The target is an integrase from Halobacteria, possibly a single domain of it.

Target sequence: MGVYKTVEQVPDYARLSHYTASYSGRDVWSEYYNAELSDAAETVEYEAGLVEESWKGHMDECGRHHALAKPADVEAWFTKLVDRMQYKRAYNPYWVRLEEFYDYLVWHTDHPHTYHPARMAAGQGGVTNEIWCFKIRER

Starting antibody Fv, numbered sequentially along each chain (H: heavy, L: light; target residues have no prefix): VH: QVQLQQSGPGLVKPSGTLSLTCAVSGASLASGKHVSWVRQSPGRGLEWIGGIPRSGRFVYSPSLKSRVTMSVDQPKNQFSLHLTSVTAADTAVYYCARRYEFEEYWGQGTLVTVSS VL: DIQLTQSPSSLSVSVGDRVTITCRASQAISDYLAWYQQKPGKAPKLLLYADDFRQSGVPSRFSGSGSGTDFTLTISSLQPEDFATYYCQHLSLRGFFGGGTKVEIK

Computed backbone of the complex, before any changes:
């Protein structure tokens, strides 16, 4: 979890919405994939493709770049996912890939990310929290 | 709604090249390249020919890989199949398919006959 | 390469029967298996995505189960519109199909 529990606690200059212009047209998912998954097994390559398509499509509908989600965007996405799949599938690969994507952005010096929208959403309850509890139960 | 429309000739001469195109409407290939070609002939059932996963690399059936190529035209929102050195054994109904947002969409099918 | 073996290759059944079709993979796969229904002259129709993600409009009498190498499609009470050929497919970068199971109504 990051330092902030809600986006309202994040200083204005650090909110991801501030960076929309610098991310326009940039395929940040491919940067993540090439840095972290380029030698992955075919199963992981297949799974990452499913998550990428679903996440980018969802974020396009939200009108936000896939690297600049609000916690509410993550909650809405998982609410949609669990209508169509079991929690184990929403957890792996969807939560696992999205969590790792934002982990990459938070740790990477070229990105301004000081909070993790998926973990922030999980901390606020709802469907995302239920999927996160599944992670704990499965470990 | 996502729709897949196939086009291409239904008759190909032996030793020639089979070429088919699949046009996608209702969704962009730029955001979802999880596409494939499948064929069906009598006695063979459904046979996966090849696909272009989200990563964009081309993956082909081992039995066909020496004769098959696929391509994507993102501006036209189309993907294509080329199969060279065809014989009568390549006579089949050819389908394109695409996964998008947890659903799978199929083209209408194209009967391709390999005959003199 | 993963090979999928479907059984039975065909069966004749009555309306109301419980139908079970199996798909066996040559090596363990991670629950990435799909089931398709195909009627004559039509493109295949996806019924179940992955292990049990039923597609929109697919009746609840269709269900999938299994893991590892053994997967099952079940039709709990066969209806007249369910006669068709059913295929399994391994959902991976190489999407191989099983040989098919033809379900005929007596």
């Amino acid at each position: 979890m990051g330092v902030y529990k809600t986006v309202e606690q994040v200083p204005d200059y650090a909110r991801l919405s501030h960076y929309t212009a610098s991310y326009s047209g940039r395929d940040v998912w491919s940067e993540y994939y090439n840095a972290e998954l380029s030698d992955a097994a075919e199963t992981v390559e297949y799974e990452a493709g499913l998550v990428e398509e679903s996440w980018k499509g969802h974020m396009d509908e939200c009108g936000r770049h896939h690297a600049l989600a609000k916690p509410a965007d993550v909650e809405a996405w998982f609410t949609k996912l669990v209508d169509r799949m079991q929690y184990k599938r929403a957890y792996n690969p969807y939560w696992v890939r999205l969590e790792e994507f934002y982990d990459y952005l938070v740790w990477h010096t070229d990105h301004p990310h000081t909070y993790h929208p998926a973990r922030m959403a999980a901390g606020q309850g709802g469907v995302t929290n239920e999927i996160w509890c599944f992670k704990i139960r499965e470990r | 709604q996502v729709q897949l429309q196939q086009s291409g000739p239904g008759l190909v001469k032996p030793s020639g090249t089979l070429s088919l195109t699949c046009a996608v409407s209702g969704a962009s290939l730029a955001s979802g390249k999880h596409v494939s070609w499948v064929r069906q002939s009598p006695g063979r059932g459904l046979e996966w020919i090849g696909g272009i996963p989200r990563s964009g690399r081309f993956v082909y059936s081992p039995s066909l890989k020496s004769r098959v190529t696929m391509s994507v035209d993102q501006p036209k929102n189309q993907f294509s199949l080329h199969l060279t050195s065809v014989t009568a054994a390549d006579t089949a109904v050819y389908y394109c398919a695409r996964r998008y947002e947890f659903e799978e969409y199929w083209g209408q099918g194209t009967l391709v006959t390999v005959s003199s | 390469d993963i090979q999928l073996t479907q059984s039975p290759s065909s069966l004749s059944v009555s309306v109301g029967d419980r139908v079970t079709i199996t798909c066996r993979a040559s090596q363990a796969i991670s629950d990435y298996l799909a089931w398709y229904q195909q009627k004559p002259g039509k493109a295949p129709k996806l019924l179940l995505y992955a292990d049990d993600f039923r597609q929109s409009g697919v009746p609840s009498r269709f269900s999938g189960s299994g893991s590892g190498t053994d997967f099952t499609l079940t039709i709990s009470s066969l209806q007249p519109e369910d006669f068709a050929t059913y295929y399994c497919q391994h959902l991976s970068l190489r999407g191989f199909f099983g040989g098919g199971t033809k379900v005929e109504i007596k």

All structures here are computed, as is every verdict on whether an edit strengthens binding, weakens it or leaves it alone; nothing is measured.

The first mutant carries L:Leu93Lys, replacing a CDR-L3 leucine that lies against the target's Glu42, Glu45 and Tyr46. It comes out behind the starting design in the prediction. The complex cannot be placed with confidence, so the lysine's contacts are unknown. A positive charge might seem to suit the glutamates, but the leucine's nonpolar packing is probably worth more.

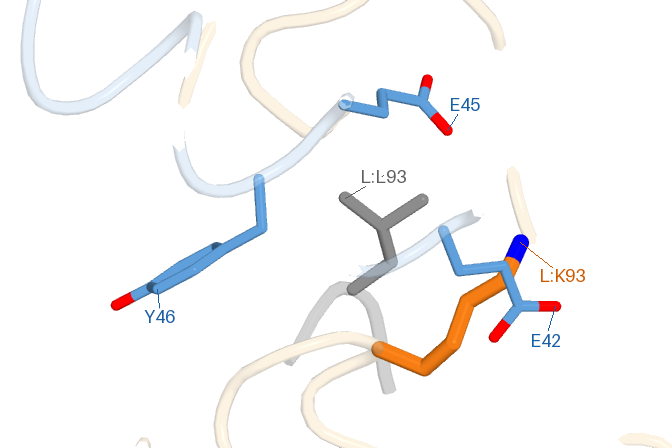
L:Leu93Lys, with the old side chain in gray, the new one in orange and the target's Glu42, Glu45 and Tyr46 in blue. Only one of the repeated predictions is pictured each time, with dashes for its possible hydrogen bonds; the discussion ignores those that don't recur across predictions.

The next mutant combines H:Ser31Asn, H:Tyr100Arg and L:Asp31Tyr. The CDR-H1 serine grazes Glu53, the CDR-H3 tyrosine rests against that same glutamate, and the CDR-L1 aspartate forms a salt bridge with Lys88. Together the edits give a predicted loss, with no reliable pose. Giving up the salt bridge may contribute, but the effects cannot be separated.

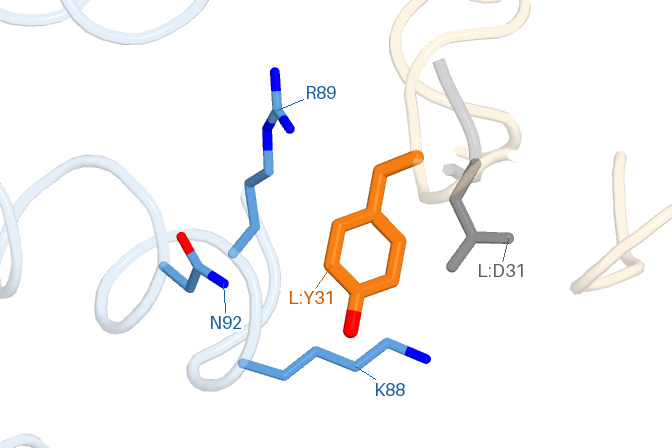
L:Asp31Tyr, shown with the target's Lys88, Arg89 and Asn92.

H:Arg99Ile puts a branched hydrophobic residue in CDR-H3, where the arginine only brushes Tyr46 and Glu53. The prediction puts this mutant behind. Its pose is uncertain, and the arginine's faint contacts do not explain the result.

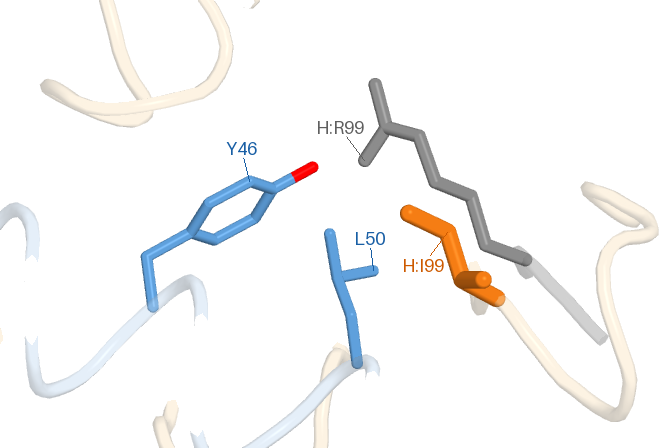
H:Arg99Ile beside the target's Tyr46 and Leu50.

In the same loop, H:Glu101Tyr replaces a glutamate that makes only marginal contact with Glu53. The result is a predicted loss, and the tyrosine has no dependable placement. Removing an acid near another acid looks helpful on charge alone, so the glutamate may have a different role, perhaps in shaping the loop.

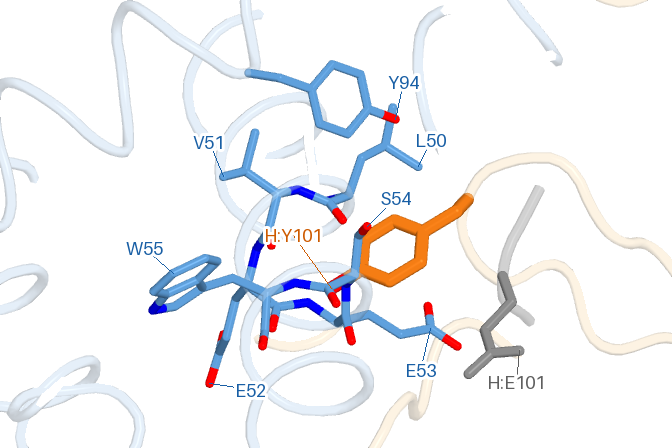
H:Glu101Tyr laid onto the earlier design's pose, with the target's Leu50 through Trp55 and Tyr94.

L:Ser30Lys lengthens a CDR-L1 residue that has no consistent contact with the target. This mutant comes out far ahead in the prediction and becomes the running best. The lysine lies along Thr43 and forms a salt bridge with Glu47, probably because it has both the reach and the charge that serine lacks. The heavy chain's contacts shift too. H:Arg54 leaves Glu52 to pair with Glu45 and rest against Tyr33, H:Ser55 gains a hydrogen bond to Glu52, and H:His34 loses its packing against Tyr46.

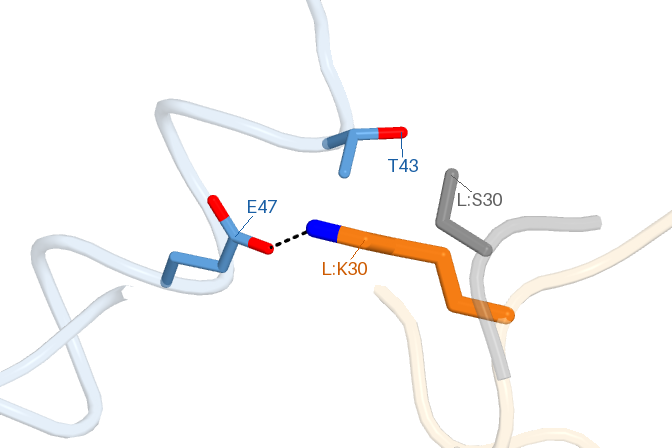
L:Ser30Lys with the target's Thr43 and Glu47.

With L:Lys30 carried forward, H:Arg57Lys changes a CDR-H2 arginine that forms a salt bridge with Glu45. A predicted loss follows. The lysine keeps that bridge, but H:Arg54 loses its own bridge to Glu45 and H:Ser55 its hydrogen bond to Glu52. Arginine's broad guanidinium group may help organize these neighbors in a way that charge alone cannot.

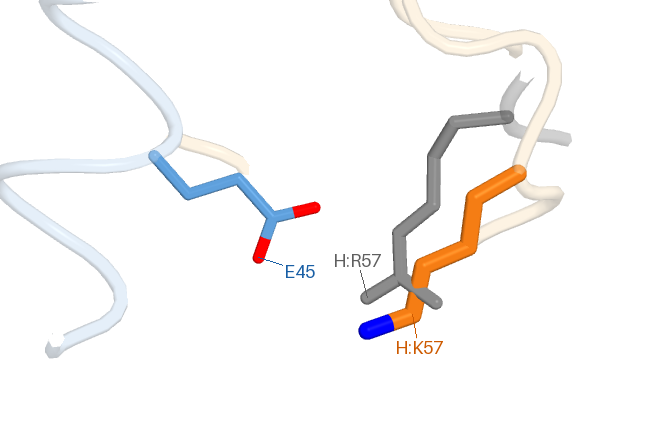
H:Arg57Lys next to the target's Glu45.

H:Phe102Leu, L:Asp31Phe and L:Ser92Gly are tried together. In the running best, the CDR-H3 phenylalanine sits against Arg84 and Met85, the aspartate just reaches Arg89, and the CDR-L3 serine skims Tyr46. The combination falls far behind in the prediction and yields no trustworthy pose. Leucine may cover the Arg84 and Met85 surface less well than a ring does, but any of the edits could be responsible.

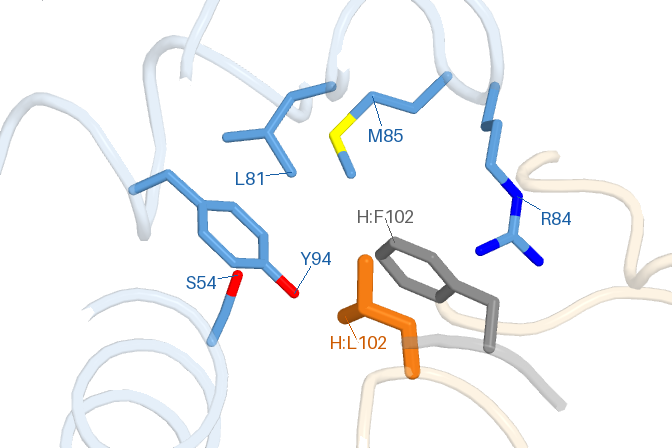
H:Phe102Leu among the target's Ser54, Leu81, Arg84, Met85 and Tyr94.

H:Arg99Ser puts a small polar residue in place of the arginine that lightly touches Tyr46 and Glu53. The predicted loss is large, and the binding geometry is unresolved. Since serine and isoleucine both fall short, the cause seems to be the missing arginine more than the nature of its replacement.

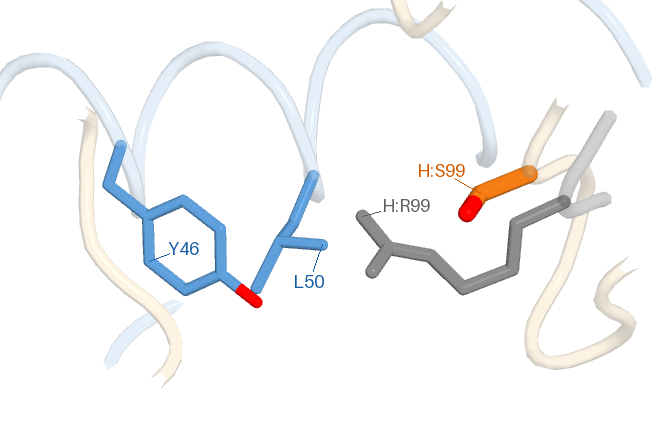
H:Arg99Ser with the target's Tyr46 and Leu50.

L:Asp31Phe is next made alone, replacing the aspartate at the edge of Arg89. It comes out far behind in the prediction. The ring does settle against Arg89, but the adjacent L:Tyr32 loses its packing there. H:Arg54 trades its Glu45 salt bridge for contacts with the target's Ser30, Gly49 and Glu52, and H:Ser55 loses its bond to Glu52. An acid probably suits the basic Lys88 and Arg89 better than an aromatic ring does. This edit could by itself account for the predicted loss of the earlier combination containing it.

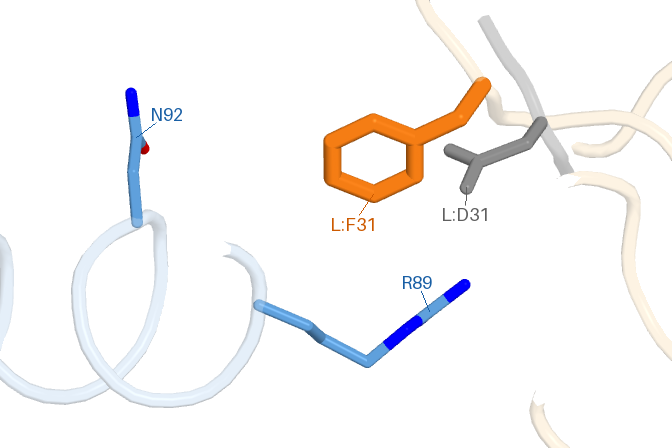
L:Asp31Phe beside the target's Arg89 and Asn92.

H:Arg99Leu tries leucine at the CDR-H3 position on the fringe of Tyr46 and Glu53. This brings a large predicted loss, with no pose firm enough to interpret. Neither hydrophobic residues nor a small polar one stand in for the arginine, which may support the loop's conformation or complement the acidic surface from a distance.

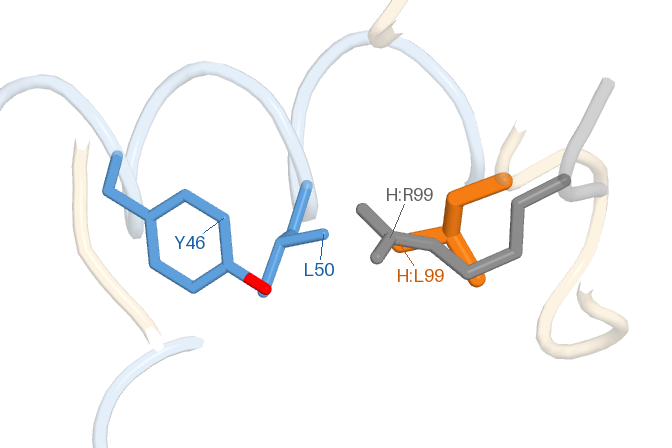
H:Arg99Leu near the target's Tyr46 and Leu50.

H:Arg54Tyr replaces the CDR-H2 arginine that lies against Tyr33 and Glu45 and forms a salt bridge with the latter. The mutant comes out behind in the prediction. The tyrosine meets Trp29, Tyr33, Gly49 and Glu52, and hydrogen-bonds to Glu52. Elsewhere, H:Ser55 switches its hydrogen bond from Glu52 to Glu45, H:Phe102 reaches Leu81, and L:Asp51 pairs with Lys88. These additions apparently do not make up for removing a positive charge from an acidic patch.

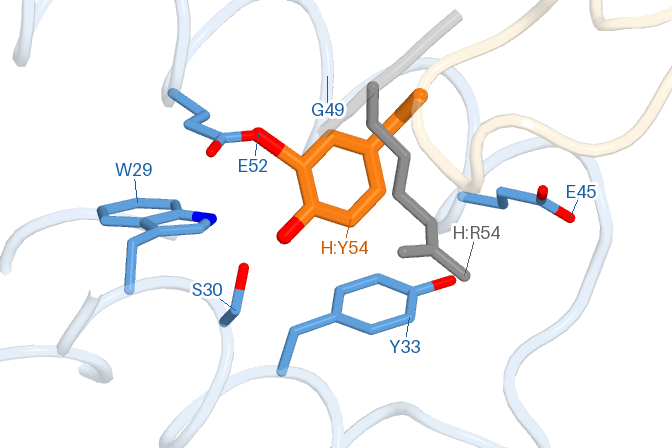
H:Arg54Tyr with the target's Trp29, Ser30, Tyr33, Glu45, Gly49 and Glu52.

L:Lys30Gly removes the side chain that runs along Thr43 and pairs with Glu47. The prediction shows a large loss and leaves the pose in doubt. Glycine, like the original serine, offers Glu47 no charged partner, which supports the view that the lysine's own contacts matter.

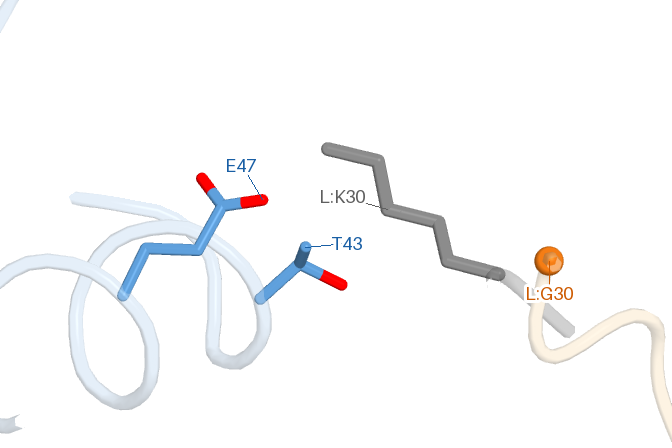
L:Lys30Gly laid onto the earlier design's pose, with the target's Thr43 and Glu47.

H:Arg54Leu puts an aliphatic residue in place of the arginine that engages Tyr33 and Glu45. It ends up behind the running best in the prediction. The leucine rests against Gly49 and Glu52 instead, and the bond from H:Ser55 to Glu52 disappears. As with tyrosine, neutral packing seems a poor substitute for the salt bridge.

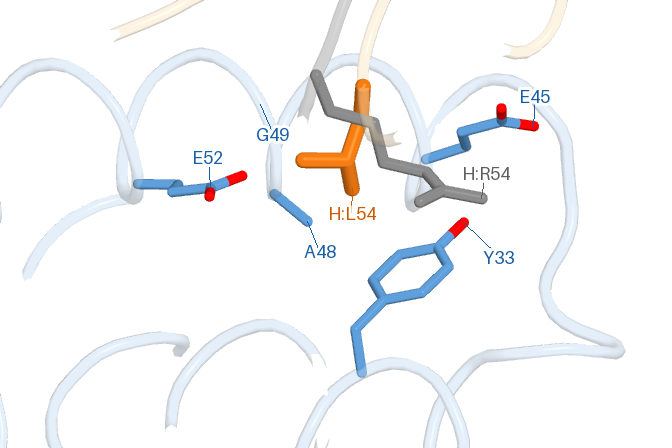
H:Arg54Leu among the target's Tyr33, Glu45, Ala48, Gly49 and Glu52.

Another mutant combines H:Tyr100Phe, L:Phe53Asn and L:Ser92Gly. Beforehand, the tyrosine lies against Glu53 and Gly57, the CDR-L2 phenylalanine leans on Arg84 and Met85, and the serine scarcely meets Tyr46. The result is a predicted gain, and all three edits enter the running best. H:Phe100 keeps the contact with Glu53 but not Gly57, L:Asn53 hydrogen-bonds to the backbone of Arg84, and L:Gly92 remains at the margin of Tyr46. The new hydrogen bond is a plausible contributor, though no edit can be credited individually.

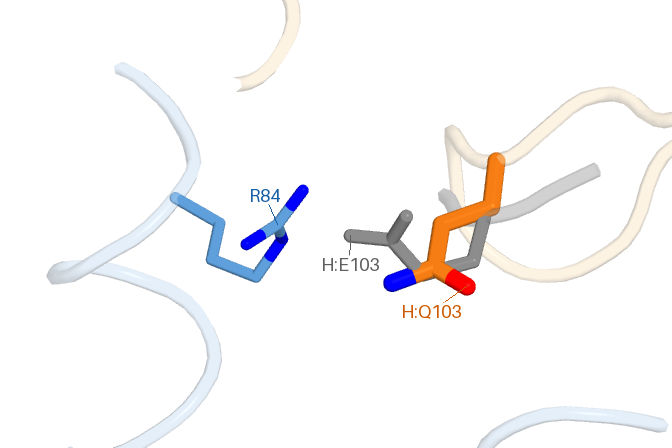
H:Glu103Gln, a separate edit, with the target's Arg84.

Just before that combination, H:Glu103Gln is tried alone on the design carrying only L:Ser30Lys, neutralizing a CDR-H3 glutamate in slight contact with Arg84. It gives a large predicted loss with no reliable pose and is not kept. Attraction to Arg84 may matter more than the slight contact suggests. The combination containing H:Tyr100Phe retains this glutamate.

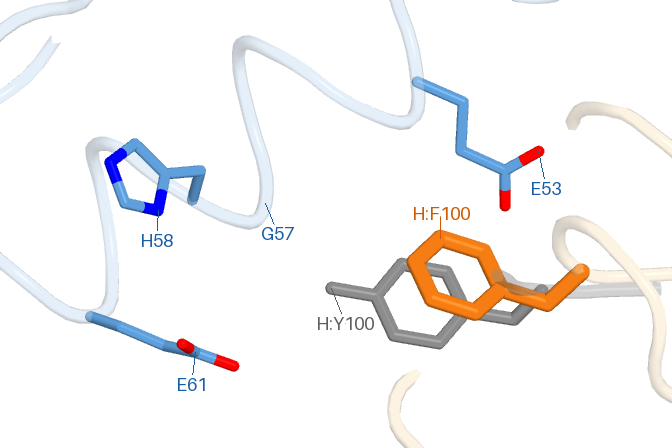
H:Tyr100Phe with the target's Glu53, Gly57, His58 and Glu61.

On the running best, H:Lys33Phe replaces a CDR-H1 lysine that rests against Glu53 without forming a salt bridge. This mutant comes out ahead in the prediction and is kept. The ring spans Glu52 and Glu53, and H:Ser31 gains a hydrogen bond to Glu53, while hydrogen bonds from H:Ser55 to Glu52 and from H:Glu101 to Ser54 are lost. The position seems to reward covering the glutamates' aliphatic stems more than offering them an opposite charge.

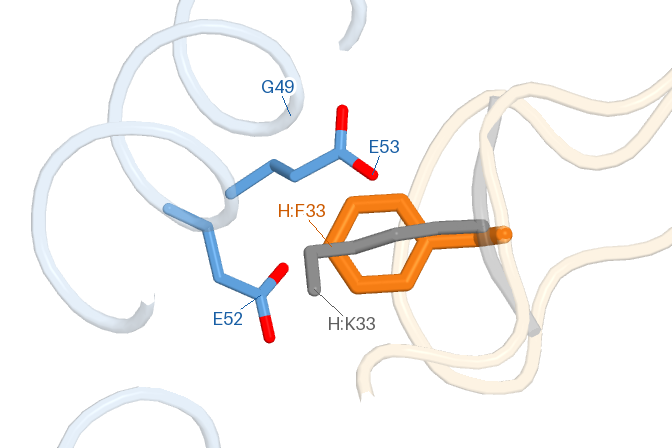
H:Lys33Phe beside the target's Gly49, Glu52 and Glu53.

The best design overall carries H:Lys33Phe, H:Tyr100Phe, L:Ser30Lys, L:Phe53Asn and L:Ser92Gly. It comes out far ahead of the start in the prediction, with a confidently modelled interface.

Final sequence: VH: QVQLQQSGPGLVKPSGTLSLTCAVSGASLASGFHVSWVRQSPGRGLEWIGGIPRSGRFVYSPSLKSRVTMSVDQPKNQFSLHLTSVTAADTAVYYCARRFEFEEYWGQGTLVTVSS VL: DIQLTQSPSSLSVSVGDRVTITCRASQAIKDYLAWYQQKPGKAPKLLLYADDNRQSGVPSRFSGSGSGTDFTLTISSLQPEDFATYYCQHLGLRGFFGGGTKVEIK

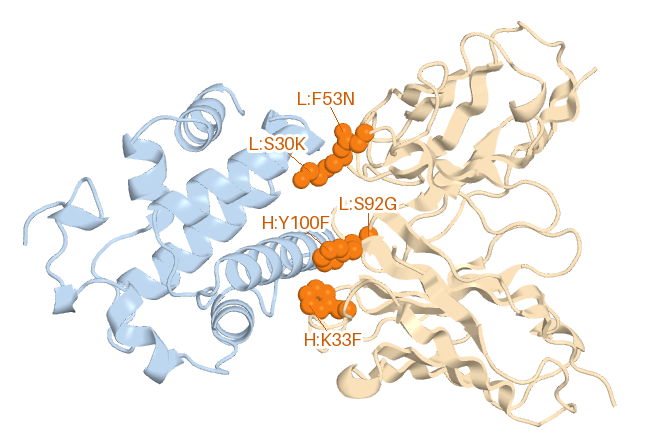
The whole final complex, with the target in pale blue, the binder in pale orange and side chains that differ from the start as orange spheres.

The predictions favor a binder that meets this target's glutamates with long, positive side chains. L:Lys30 pairing with Glu47 is the clearest case, and arginine is preferred over the alternatives tried at H:54 and H:57, both facing Glu45. In the final model, L:Arg94 also pairs with Glu42 and H:Arg98 with Glu53, though neither is tested by an edit. Opposite the target's basic residues the predictions favor acids: L:Asp31 for Lys88 and Arg89, and H:Glu103 for Arg84.

Between these charges, the modelled interface relies on aromatic and aliphatic packing. H:Phe33 covers Glu52 and Glu53, H:Phe102 sits against Leu81, Arg84 and Met85, and L:Tyr32, L:Leu91 and L:Leu93 gather around Tyr46. H:Ser31 and H:His34 add hydrogen bonds to Glu53.

The predictions argue against aromatic residues at L:31, against shortening L:Lys30, and against replacing H:Arg99 or H:Glu101 merely because their contacts look slight. Nor does every nearby glutamate call for a lysine: at L:93 and H:33, a hydrophobic side chain is predicted to serve better.